# Antibody Fv design against a Segatella copri winged helix-turn-helix regulator

The target is a winged helix-turn-helix transcriptional regulator from Segatella copri, and the sequence used may be just one domain of it. The site is a largely helical surface, bordered by strands and loops, where charged side chains lie among hydrophobic ones.

Target sequence: MNHDETCKEIVTPNEQIPIGDNQQEIINFIVNSGKTDLKSISKATGLKVSRTRDYLEMLVDKGLIEVDGEYNKKIFKIKEIPNI

Starting Fv: VH: QVQLTESGPGLVAPSQSLSITCTVSGFSLDDPYFHWVRQPPGKGLEWLVVIDLFEEESYNSALKSRLSISKDNSKSQVFLKMNSLQTDDTAMYYCARTLGKTYWGQGTTLTVSS VL: DIELTQSPATLSVTPGDSVSLSCRASQSVDGYLHWYQQKSHESPRLLIKYESTKESGIPSRFSGSGSGTDFTLSINSVETEDFGMYFCQQKYNGSRTFGGGTKLEIK

In silico complex, binder last:
């Protein structure tokens, strides 16, 4: 099934996984971009690169996004959780 | 199943250098996120260094001039090196992985004594 | 680096009591606050990550709360297996410092 091109309901954490405004902004950007990288996220959100790394690490650890690719070219995308 | 196992020299004289190895099984070191932590006898936990998700190294600022971390992905090993050892570097040394589920090794004891 | 101050240093309780352990940060850690348990002669065990998110397999009697600089680990109805050391850790801005610990001991 194709994704709607409009801003979609973001994969929200279950009630046990809180996220803050900056984390939500990152998630929103990843949803709208599909696959994206650290530099693109930092630029789009206006967050410093070091802060963006910390948020991405948190989002990966919380299971909300996935990381893929070579160790020096990491790509991030929303973790696919079908029907849940 | 992830396992972390530390190995090191056990006893070292002051002013010498430490090299401790963490041997990893159950995941690829291309998925980094490793910590070294120490615990002096009867005392609390002291973070030493991390390799983060982006392979960036961050060090405890008080120890930064004496520490280095490296890894060899082909051997599934992470290394801690510390120079200019003193007796107050005596501790249990742990490696840990804290991305997703958290894993700690059992630790290896370093004694620095003349 | 950010300093974490844990209080009290020792907390003596009877099994069945409910307790709260305090961790205060020298500056805001933006929710990057974790809690570890360490029993004698064991490696640390992660209990709570990011203030309030329980790690898989952690009993429901453990919970974390707080914000900004003030954080609390709560244990409802302490069991005999809960005695040991508890450490908070921050992971804000690249550093990874631990608090000094609270010893939970039987009264």
């Amino acid at each position: 099934m194709n994704h709607d091109e409009t801003c979609k309901e973001i994969v929200t954490p279950n009630e046990q996984i809180p996220i803050g405004d900056n984390q939500q902004e990152i998630i929103n950007f990843i949803v709208n971009s599909g696959k994206t990288d650290l530099k693109s996220i930092s630029k789009a959100t206006g967050l410093k690169v070091s802060r963006t790394r910390d948020y991405l690490e948190m989002l990966v650890d919380k299971g909300l996004i996935e990381v893929d690719g070579e160790y020096n070219k990491k790509i991030f995308k929303i973790k696919e959780i079908p029907n849940i | 199943q992830v396992q972390l196992t530390e190995s090191g020299p056990g006893l070292v004289a002051p002013s010498q250098s430490l090299s401790i190895t963490c041997t990893v099984s159950g995941f690829s070191l291309d998925d980094p996120y490793f910590h070294w932590v120490r615990q002096p006898p009867g005392k609390g936990l002291e973070w030493l260094v991390v390799i983060d998700l982006f392979e960036e190294e961050s060090y405890n600022s008080a120890l930064k001039s004496r520490l280095s971390i490296s890894k060899d992905n082909s051997k599934s090993q992470v290394f801690l090196k510390m120079n200019s050892l003193q007796t107050d570097d005596t501790a249990m040394y742990y490696c840990a992985r804290t991305l997703g589920k958290t894993y700690w090794g059992q630790g290896t004891t370093l004694t620095v004594s003349s | 680096d950010i300093e974490l101050t844990q209080s009290p240093a020792t907390l003596s309780v009877t099994p069945g009591d409910s307790v709260s352990l305090s961790c205060r940060a020298s500056q805001s850690v933006d929710g990057y606050l974790h809690w570890y348990q360490q029993k004698s002669h064991e490696s640390p065990r992660l209990l709570i990550k990011y203030e309030s998110t329980k790690e898989s397999g952690i009993p429901s009697r453990f919970s974390g709360s707080g914000s900004g600089t003030d954080f609390t680990l709560s244990i409802n109805s302490v069991e005999t297996e809960d005695f040991g050391m508890y450490f908070c850790q921050q992971k804000y801005n690249g550093s990874r410092t631990f608090g000094g610990g609270t010893k939970l001991e039987i009264k």

All structures and binding changes described here come from computational prediction, and none has been tested at the bench. Antibody residues carry H: or L: for the heavy or light chain and are numbered sequentially along each chain. Residues without a prefix belong to the target. Each step mutates the best design so far, called the parent, and is compared with it.

## Step 1: H:L53G

H:Leu53, in CDR-H2, rests against Val67 on a target strand. Replacing it with glycine causes a large predicted loss, and the parent stays.

The variant cannot be placed on the target with confidence. Glycine removes the hydrophobic side chain and frees the backbone, so it probably costs both packing and some of the loop's shape.

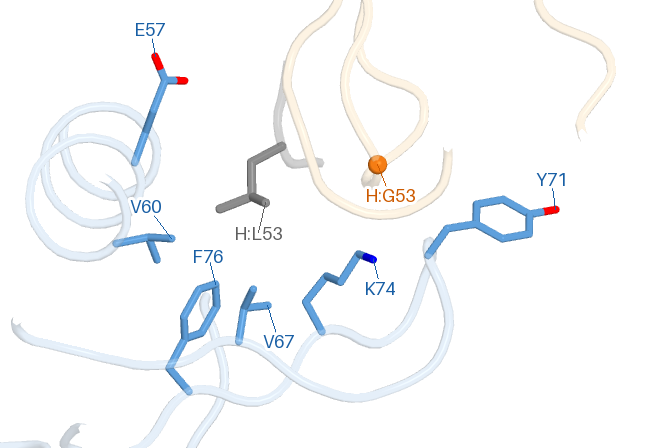
H:L53G laid onto the parent's pose near Val60, Val67 and Phe76, with the old side chain in gray, the new residue in orange and target residues in blue. Here and below, any dashes link polar atoms that lie close in one sampled model; only those that persist from model to model count as bonds in the text.

## Step 2: H:Y33W/L:Y50N

H:Tyr33, in CDR-H1, lies against Glu57 and hydrogen-bonds to it. L:Tyr50, in CDR-L2, covers Met58, Asp61 and Lys62 and hydrogen-bonds to Asp61. The double mutant ranks far worse and is dropped.

No reliable pose emerges. Tryptophan is bulkier and lacks tyrosine's hydroxyl, while asparagine is too small to cover the same stretch of helix. Either could be responsible.

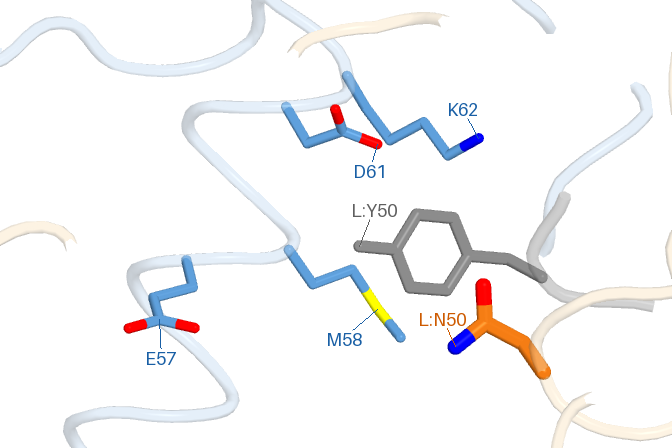
L:Y50N beside Glu57, Met58, Asp61 and Lys62.

## Step 3: H:Y33K/H:F54Q/L:Y50E/L:K91M

The same two tyrosines change, along with H:Phe54, which sits among Leu38, Arg53, Leu56, Lys74 and Phe76, and L:Lys91, which only grazes Glu57. Predicted binding is sharply reduced, so the parent is kept.

The docking is too uncertain to read contacts from. Plausible costs include a polar glutamine in a mostly greasy pocket and a glutamate next to Asp61, but the individual effects cannot be separated.

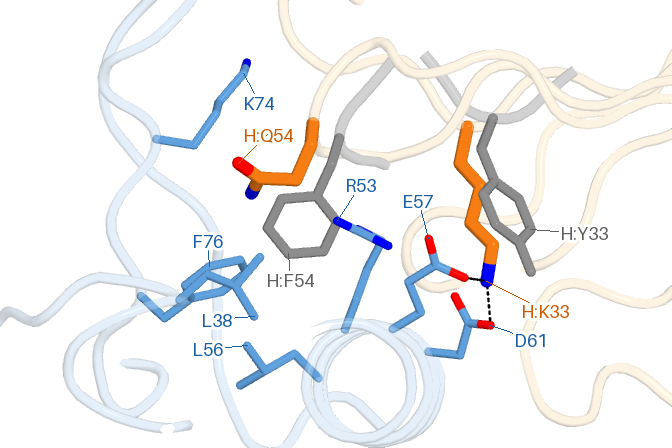
H:F54Q and H:Y33K with Leu38, Arg53, Leu56, Glu57, Lys74 and Phe76.

## Step 4: L:T53I

L:Thr53, in CDR-L2, makes only glancing contact with Gln16, Ile17 and Pro18. With isoleucine here, predicted binding is improved, and this variant becomes the parent.

L:Ile53 settles against Pro18 and Lys62. It keeps threonine's branched shape but is longer and nonpolar, which likely lets it reach the proline ring and the hydrocarbon part of the lysine.

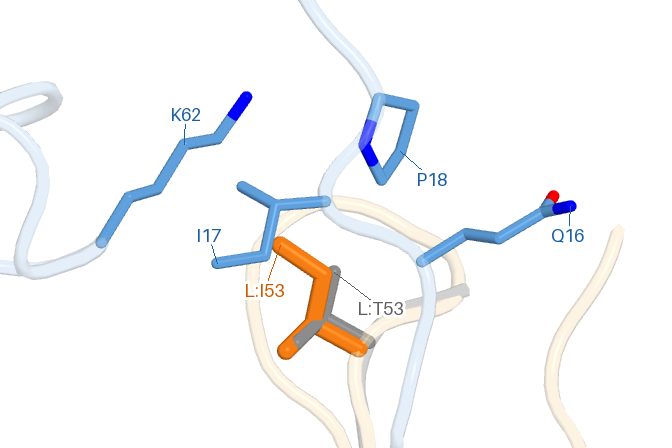
L:T53I next to Gln16, Ile17, Pro18 and Lys62.

## Step 5: H:L53D/H:L99I/L:I53L/L:R96K

In the parent, H:Leu53 touches Val67, H:Leu99 in CDR-H3 lies on Val60 and Asp61, L:Ile53 meets Pro18 and Lys62, and L:Arg96 in CDR-L3 forms a salt bridge with Glu57. The result is a large predicted loss, and none of the mutations is retained.

The complex has no trustworthy pose. Aspartate is the most drastic change, bringing charge to a hydrophobic contact already sensitive in step 1. The three conservative swaps also alter shape or reach and may contribute.

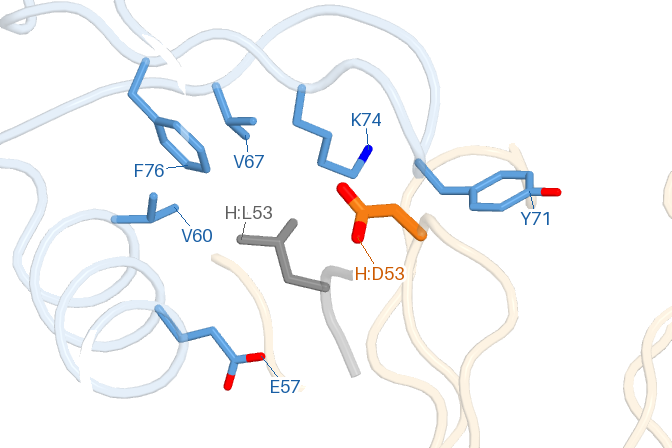
H:L53D laid onto the parent's pose, with Glu57, Val60, Val67 and Phe76.

## Step 6: L:K91R

In the current parent, L:Lys91 of CDR-L3 forms a salt bridge with Asp61. Arginine leaves predicted binding essentially unchanged, and lysine stays.

L:Arg91 makes the same bridge, suggesting that either long, positive side chain can serve.

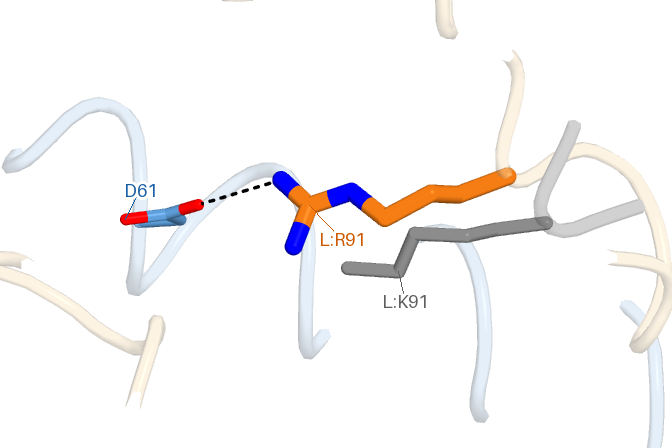
L:K91R and Asp61.

## Step 7: L:Y92F

L:Tyr92, also in CDR-L3, leans on Arg51. The phenylalanine variant ranks about level with the parent and is not adopted.

Its ring lies on Arg51 just as the tyrosine's does, so the hydroxyl appears to add little.

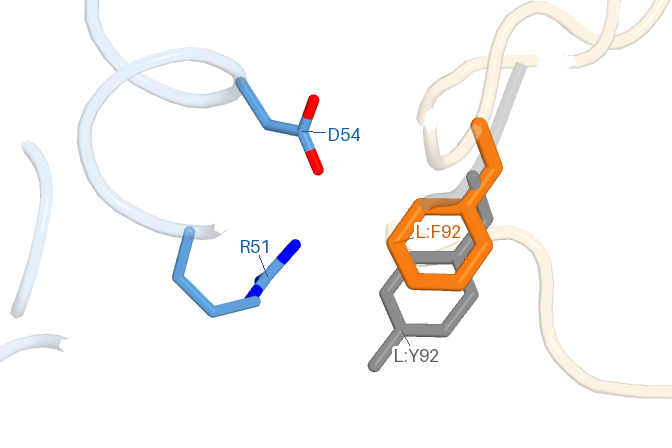
L:Y92F near Arg51 and Asp54.

## Step 8: H:L53A/L:K54L

H:Leu53 packs against Val67, whereas L:Lys54 has no consistent contact with the target. The pair ranks worse, and the parent stands.

H:Ala53 merely brushes Tyr71 and Lys74, and L:Leu54 still makes no steady contact. Nearby, H:Phe54 loses Leu56 and H:Leu99 trades Asp61 for Glu57. New links from H:Asp31 to Lys74 and H:Glu55 to Tyr71 do not make up the difference. The shortened heavy-chain side chain is the likelier cause, in line with step 1, although it is not tested alone.

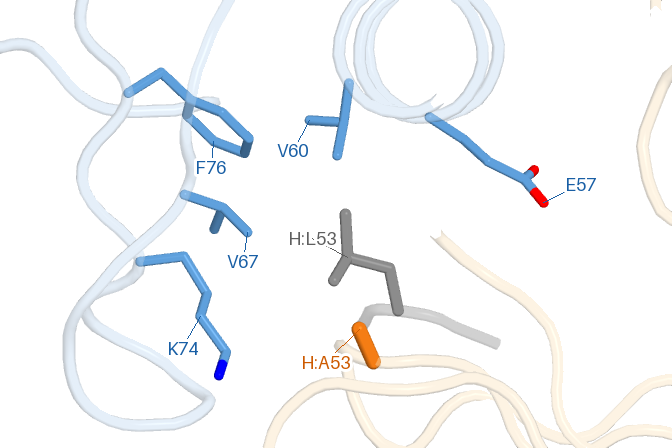
H:L53A with Glu57, Val60, Val67, Lys74 and Phe76.

## Step 9: L:D30E

L:Asp30, in CDR-L1, forms a salt bridge with Arg51 and a hydrogen bond with Tyr55. Lengthening it to glutamate brings no clear predicted gain or loss, so aspartate remains.

L:Glu30 gives up both interactions and only skims Arg51 and Met58, while H:Leu99 picks up contact with Glu57. Either those polar links contribute little, or the new packing offsets their loss.

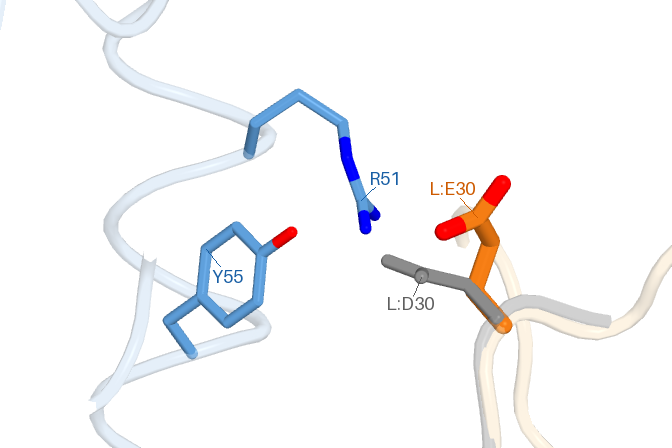
L:D30E beside Arg51 and Tyr55.

## Step 10: H:E56L/L:Y50W/L:S52W/L:I53L

H:Glu56 has no steady partner in this parent. In CDR-L2, L:Tyr50 covers Met58, Asp61 and Lys62, L:Ser52 grazes Pro18, and L:Ile53 packs against Pro18 and Lys62. Predicted binding is reduced, and the set is discarded.

H:Leu56 reaches Arg53 and L:Trp52 lies on Pro18, but L:Leu53 keeps only a faint touch on Pro18. L:Trp50 covers the same residues as tyrosine without the hydrogen bond to Asp61, and framework L:Lys49 loses its bond to the Asp61 backbone. The added bulk may not compensate for these losses.

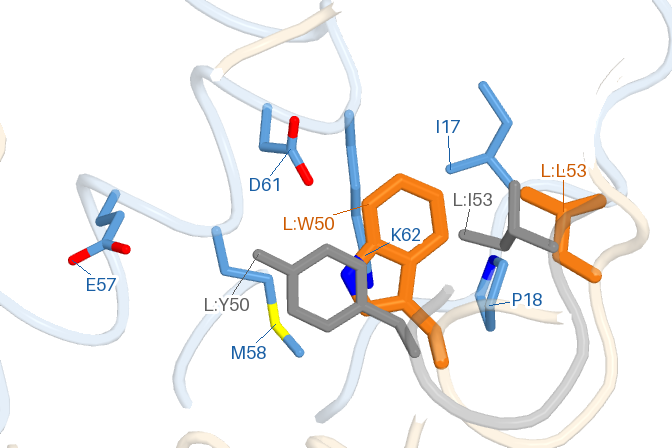
L:Y50W and L:I53L with Pro18, Met58, Asp61 and Lys62.

## Step 11: H:F54M/L:Y32F/L:I53E/L:Y92F

H:Phe54 occupies the pocket of Leu38, Arg53, Leu56, Lys74 and Phe76. L:Tyr32, in CDR-L1, packs against Asp54 and Met58 and hydrogen-bonds to the backbone of Asp54 and Tyr55. L:Ile53 touches Pro18 and Lys62, and L:Tyr92 touches Arg51. Together the mutations give a predicted gain, and all are carried forward.

H:Met54 keeps the pocket contacts apart from Leu56. L:Phe32 lies on Asp54, Tyr55 and Met58 without the hydrogen bonds, and L:Phe92 stays on Arg51. Salt bridges appear from L:Glu53 to Lys62, H:Asp52 to Arg53, and H:Glu55 to Lys74, which H:Glu55 also packs against.

Better charge pairing is a plausible explanation, though no single mutation can be credited. L:Y92F on its own makes little difference in step 7.

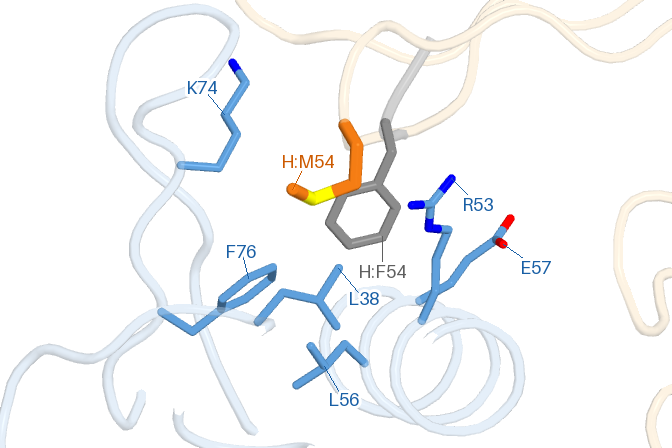
H:F54M among Leu38, Arg53, Leu56, Lys74 and Phe76.

## Step 12: H:E55F

H:Glu55, in CDR-H2, lies against Tyr71 and Lys74 and forms a salt bridge with the lysine. Phenylalanine here ranks far worse, so glutamate is kept.

The ring still touches both residues but cannot pair with the charge. Other contacts also disappear: H:Met54 leaves Phe76, and H:Leu53 and H:Leu99 leave Glu57. The lost bridge, together with a disturbed heavy-chain fit, probably accounts for the drop.

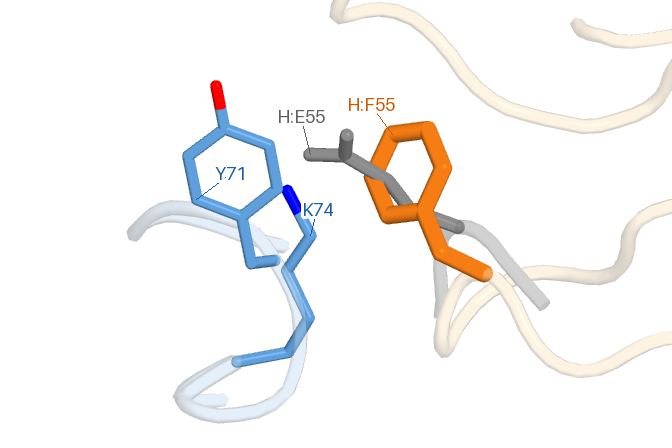
H:E55F against Tyr71 and Lys74.

## Step 13: L:Y50D

L:Tyr50 still spans Met58, Asp61 and Lys62, with its hydrogen bond to Asp61. Aspartate produces a predicted loss and is not taken forward.

L:Asp50 touches Met58 and gains a salt bridge with Lys62, but it also puts negative charge close to Asp61. That repulsion, with the loss of the ring and its hydrogen bond, likely outweighs the bridge.

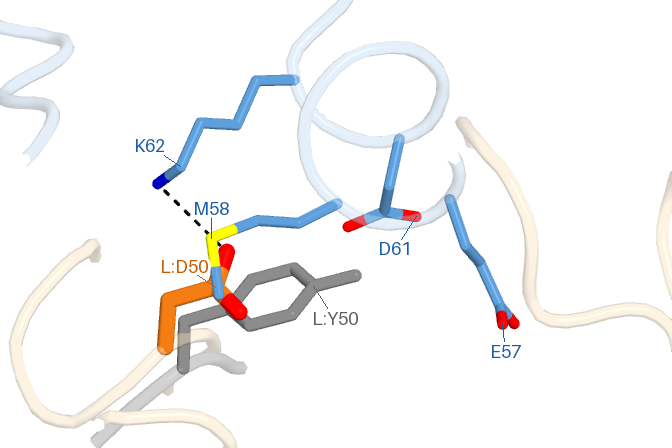
L:Y50D with Glu57, Met58, Asp61 and Lys62.

## Step 14: L:F32P/L:F92M

L:Phe32 rests on Asp54, Tyr55 and Met58, and L:Phe92 on Arg51. Replacing both rings improves predicted binding, and the variant becomes the parent.

L:Pro32 touches only Met58, while L:Met92 keeps the Arg51 contact. The L:Asp30 backbone gains a hydrogen bond to Arg51 and H:Leu53 gains Val60, but H:Asp52 and H:Glu56 lose their salt bridges with Arg53. These contacts do not clearly explain the gain. Proline may stiffen CDR-L1, or slimmer side chains may let the Fv seat differently.

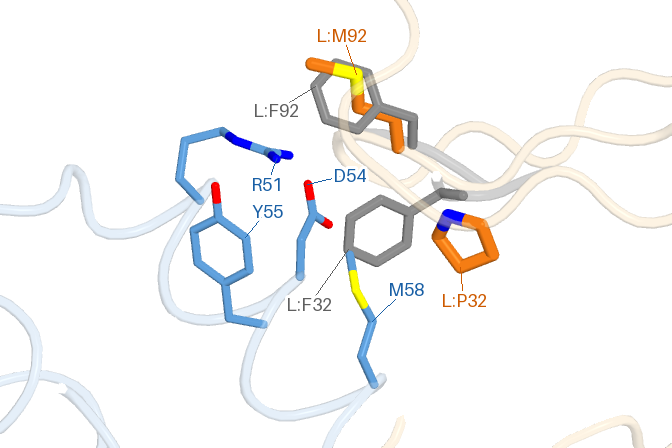
L:F32P and L:F92M with Arg51, Asp54, Tyr55 and Met58.

## Step 15: H:L99R

H:Leu99 now packs against Glu57, Val60 and Asp61. With arginine in its place, predicted binding is reduced, and the parent is retained.

Despite the acidic neighbors, H:Arg99 forms no salt bridge and only brushes Val60, Asp61 and Val67. L:Lys49 also loses its bridge to Asp61. The position seems to need compact hydrophobic packing more than a complementary charge.

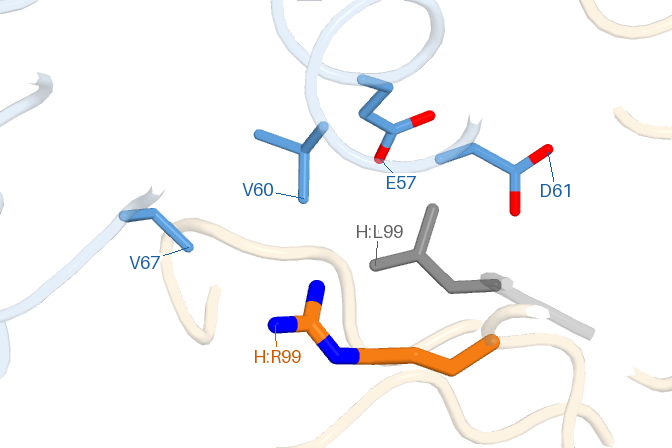
H:L99R near Glu57, Val60, Asp61 and Val67.

## The best design

The step 14 design is the best overall. It ranks far better than the start and has a confidently predicted interface. Its net mutations are H:F54M/L:Y32P/L:T53E/L:Y92M.

Final Fv: VH: QVQLTESGPGLVAPSQSLSITCTVSGFSLDDPYFHWVRQPPGKGLEWLVVIDLMEEESYNSALKSRLSISKDNSKSQVFLKMNSLQTDDTAMYYCARTLGKTYWGQGTTLTVSS VL: DIELTQSPATLSVTPGDSVSLSCRASQSVDGPLHWYQQKSHESPRLLIKYESEKESGIPSRFSGSGSGTDFTLSINSVETEDFGMYFCQQKMNGSRTFGGGTKLEIK

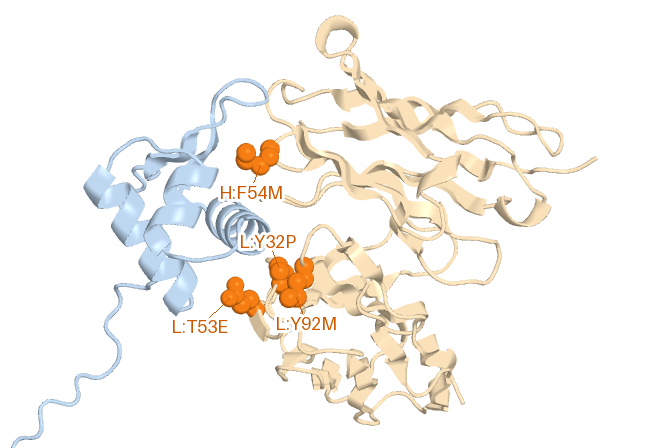
The final complex, with the target in pale blue, the Fv in pale orange and side chains that differ from the start as orange spheres.

## What the predictions favor against this target

The predictions favor hydrophobic heavy-chain side chains where the target's helix meets its strands: H:Leu53 on Val60 and Phe76, H:Leu99 on Val60, and methionine or phenylalanine at H:54 between Leu38 and Phe76. H:Glu55 borders this patch, pairing its charge with Lys74.

Along the helix, the acidic residues take hydrogen-bonding or basic partners. Glu57 is held by H:Tyr33 and L:Arg96, Asp61 by L:Tyr50, L:Lys49 and the H:Gly100 backbone, and Asp54 by a backbone hydrogen bond with L:Asn93. Every variant that replaces either tyrosine ranks worse, although only L:Tyr50 is changed alone.

Other positions are more accommodating. L:30 accepts either acid, L:91 lysine or arginine, and L:92 a ring or methionine against Arg51. Isoleucine and glutamate at L:53 each appear in an improved design, as does proline at L:32 beside Met58.

The changes to avoid are shrinking H:Leu53, putting charge on the hydrophobic contacts, replacing H:Glu55 with a nonpolar ring, and placing an acid next to Asp61.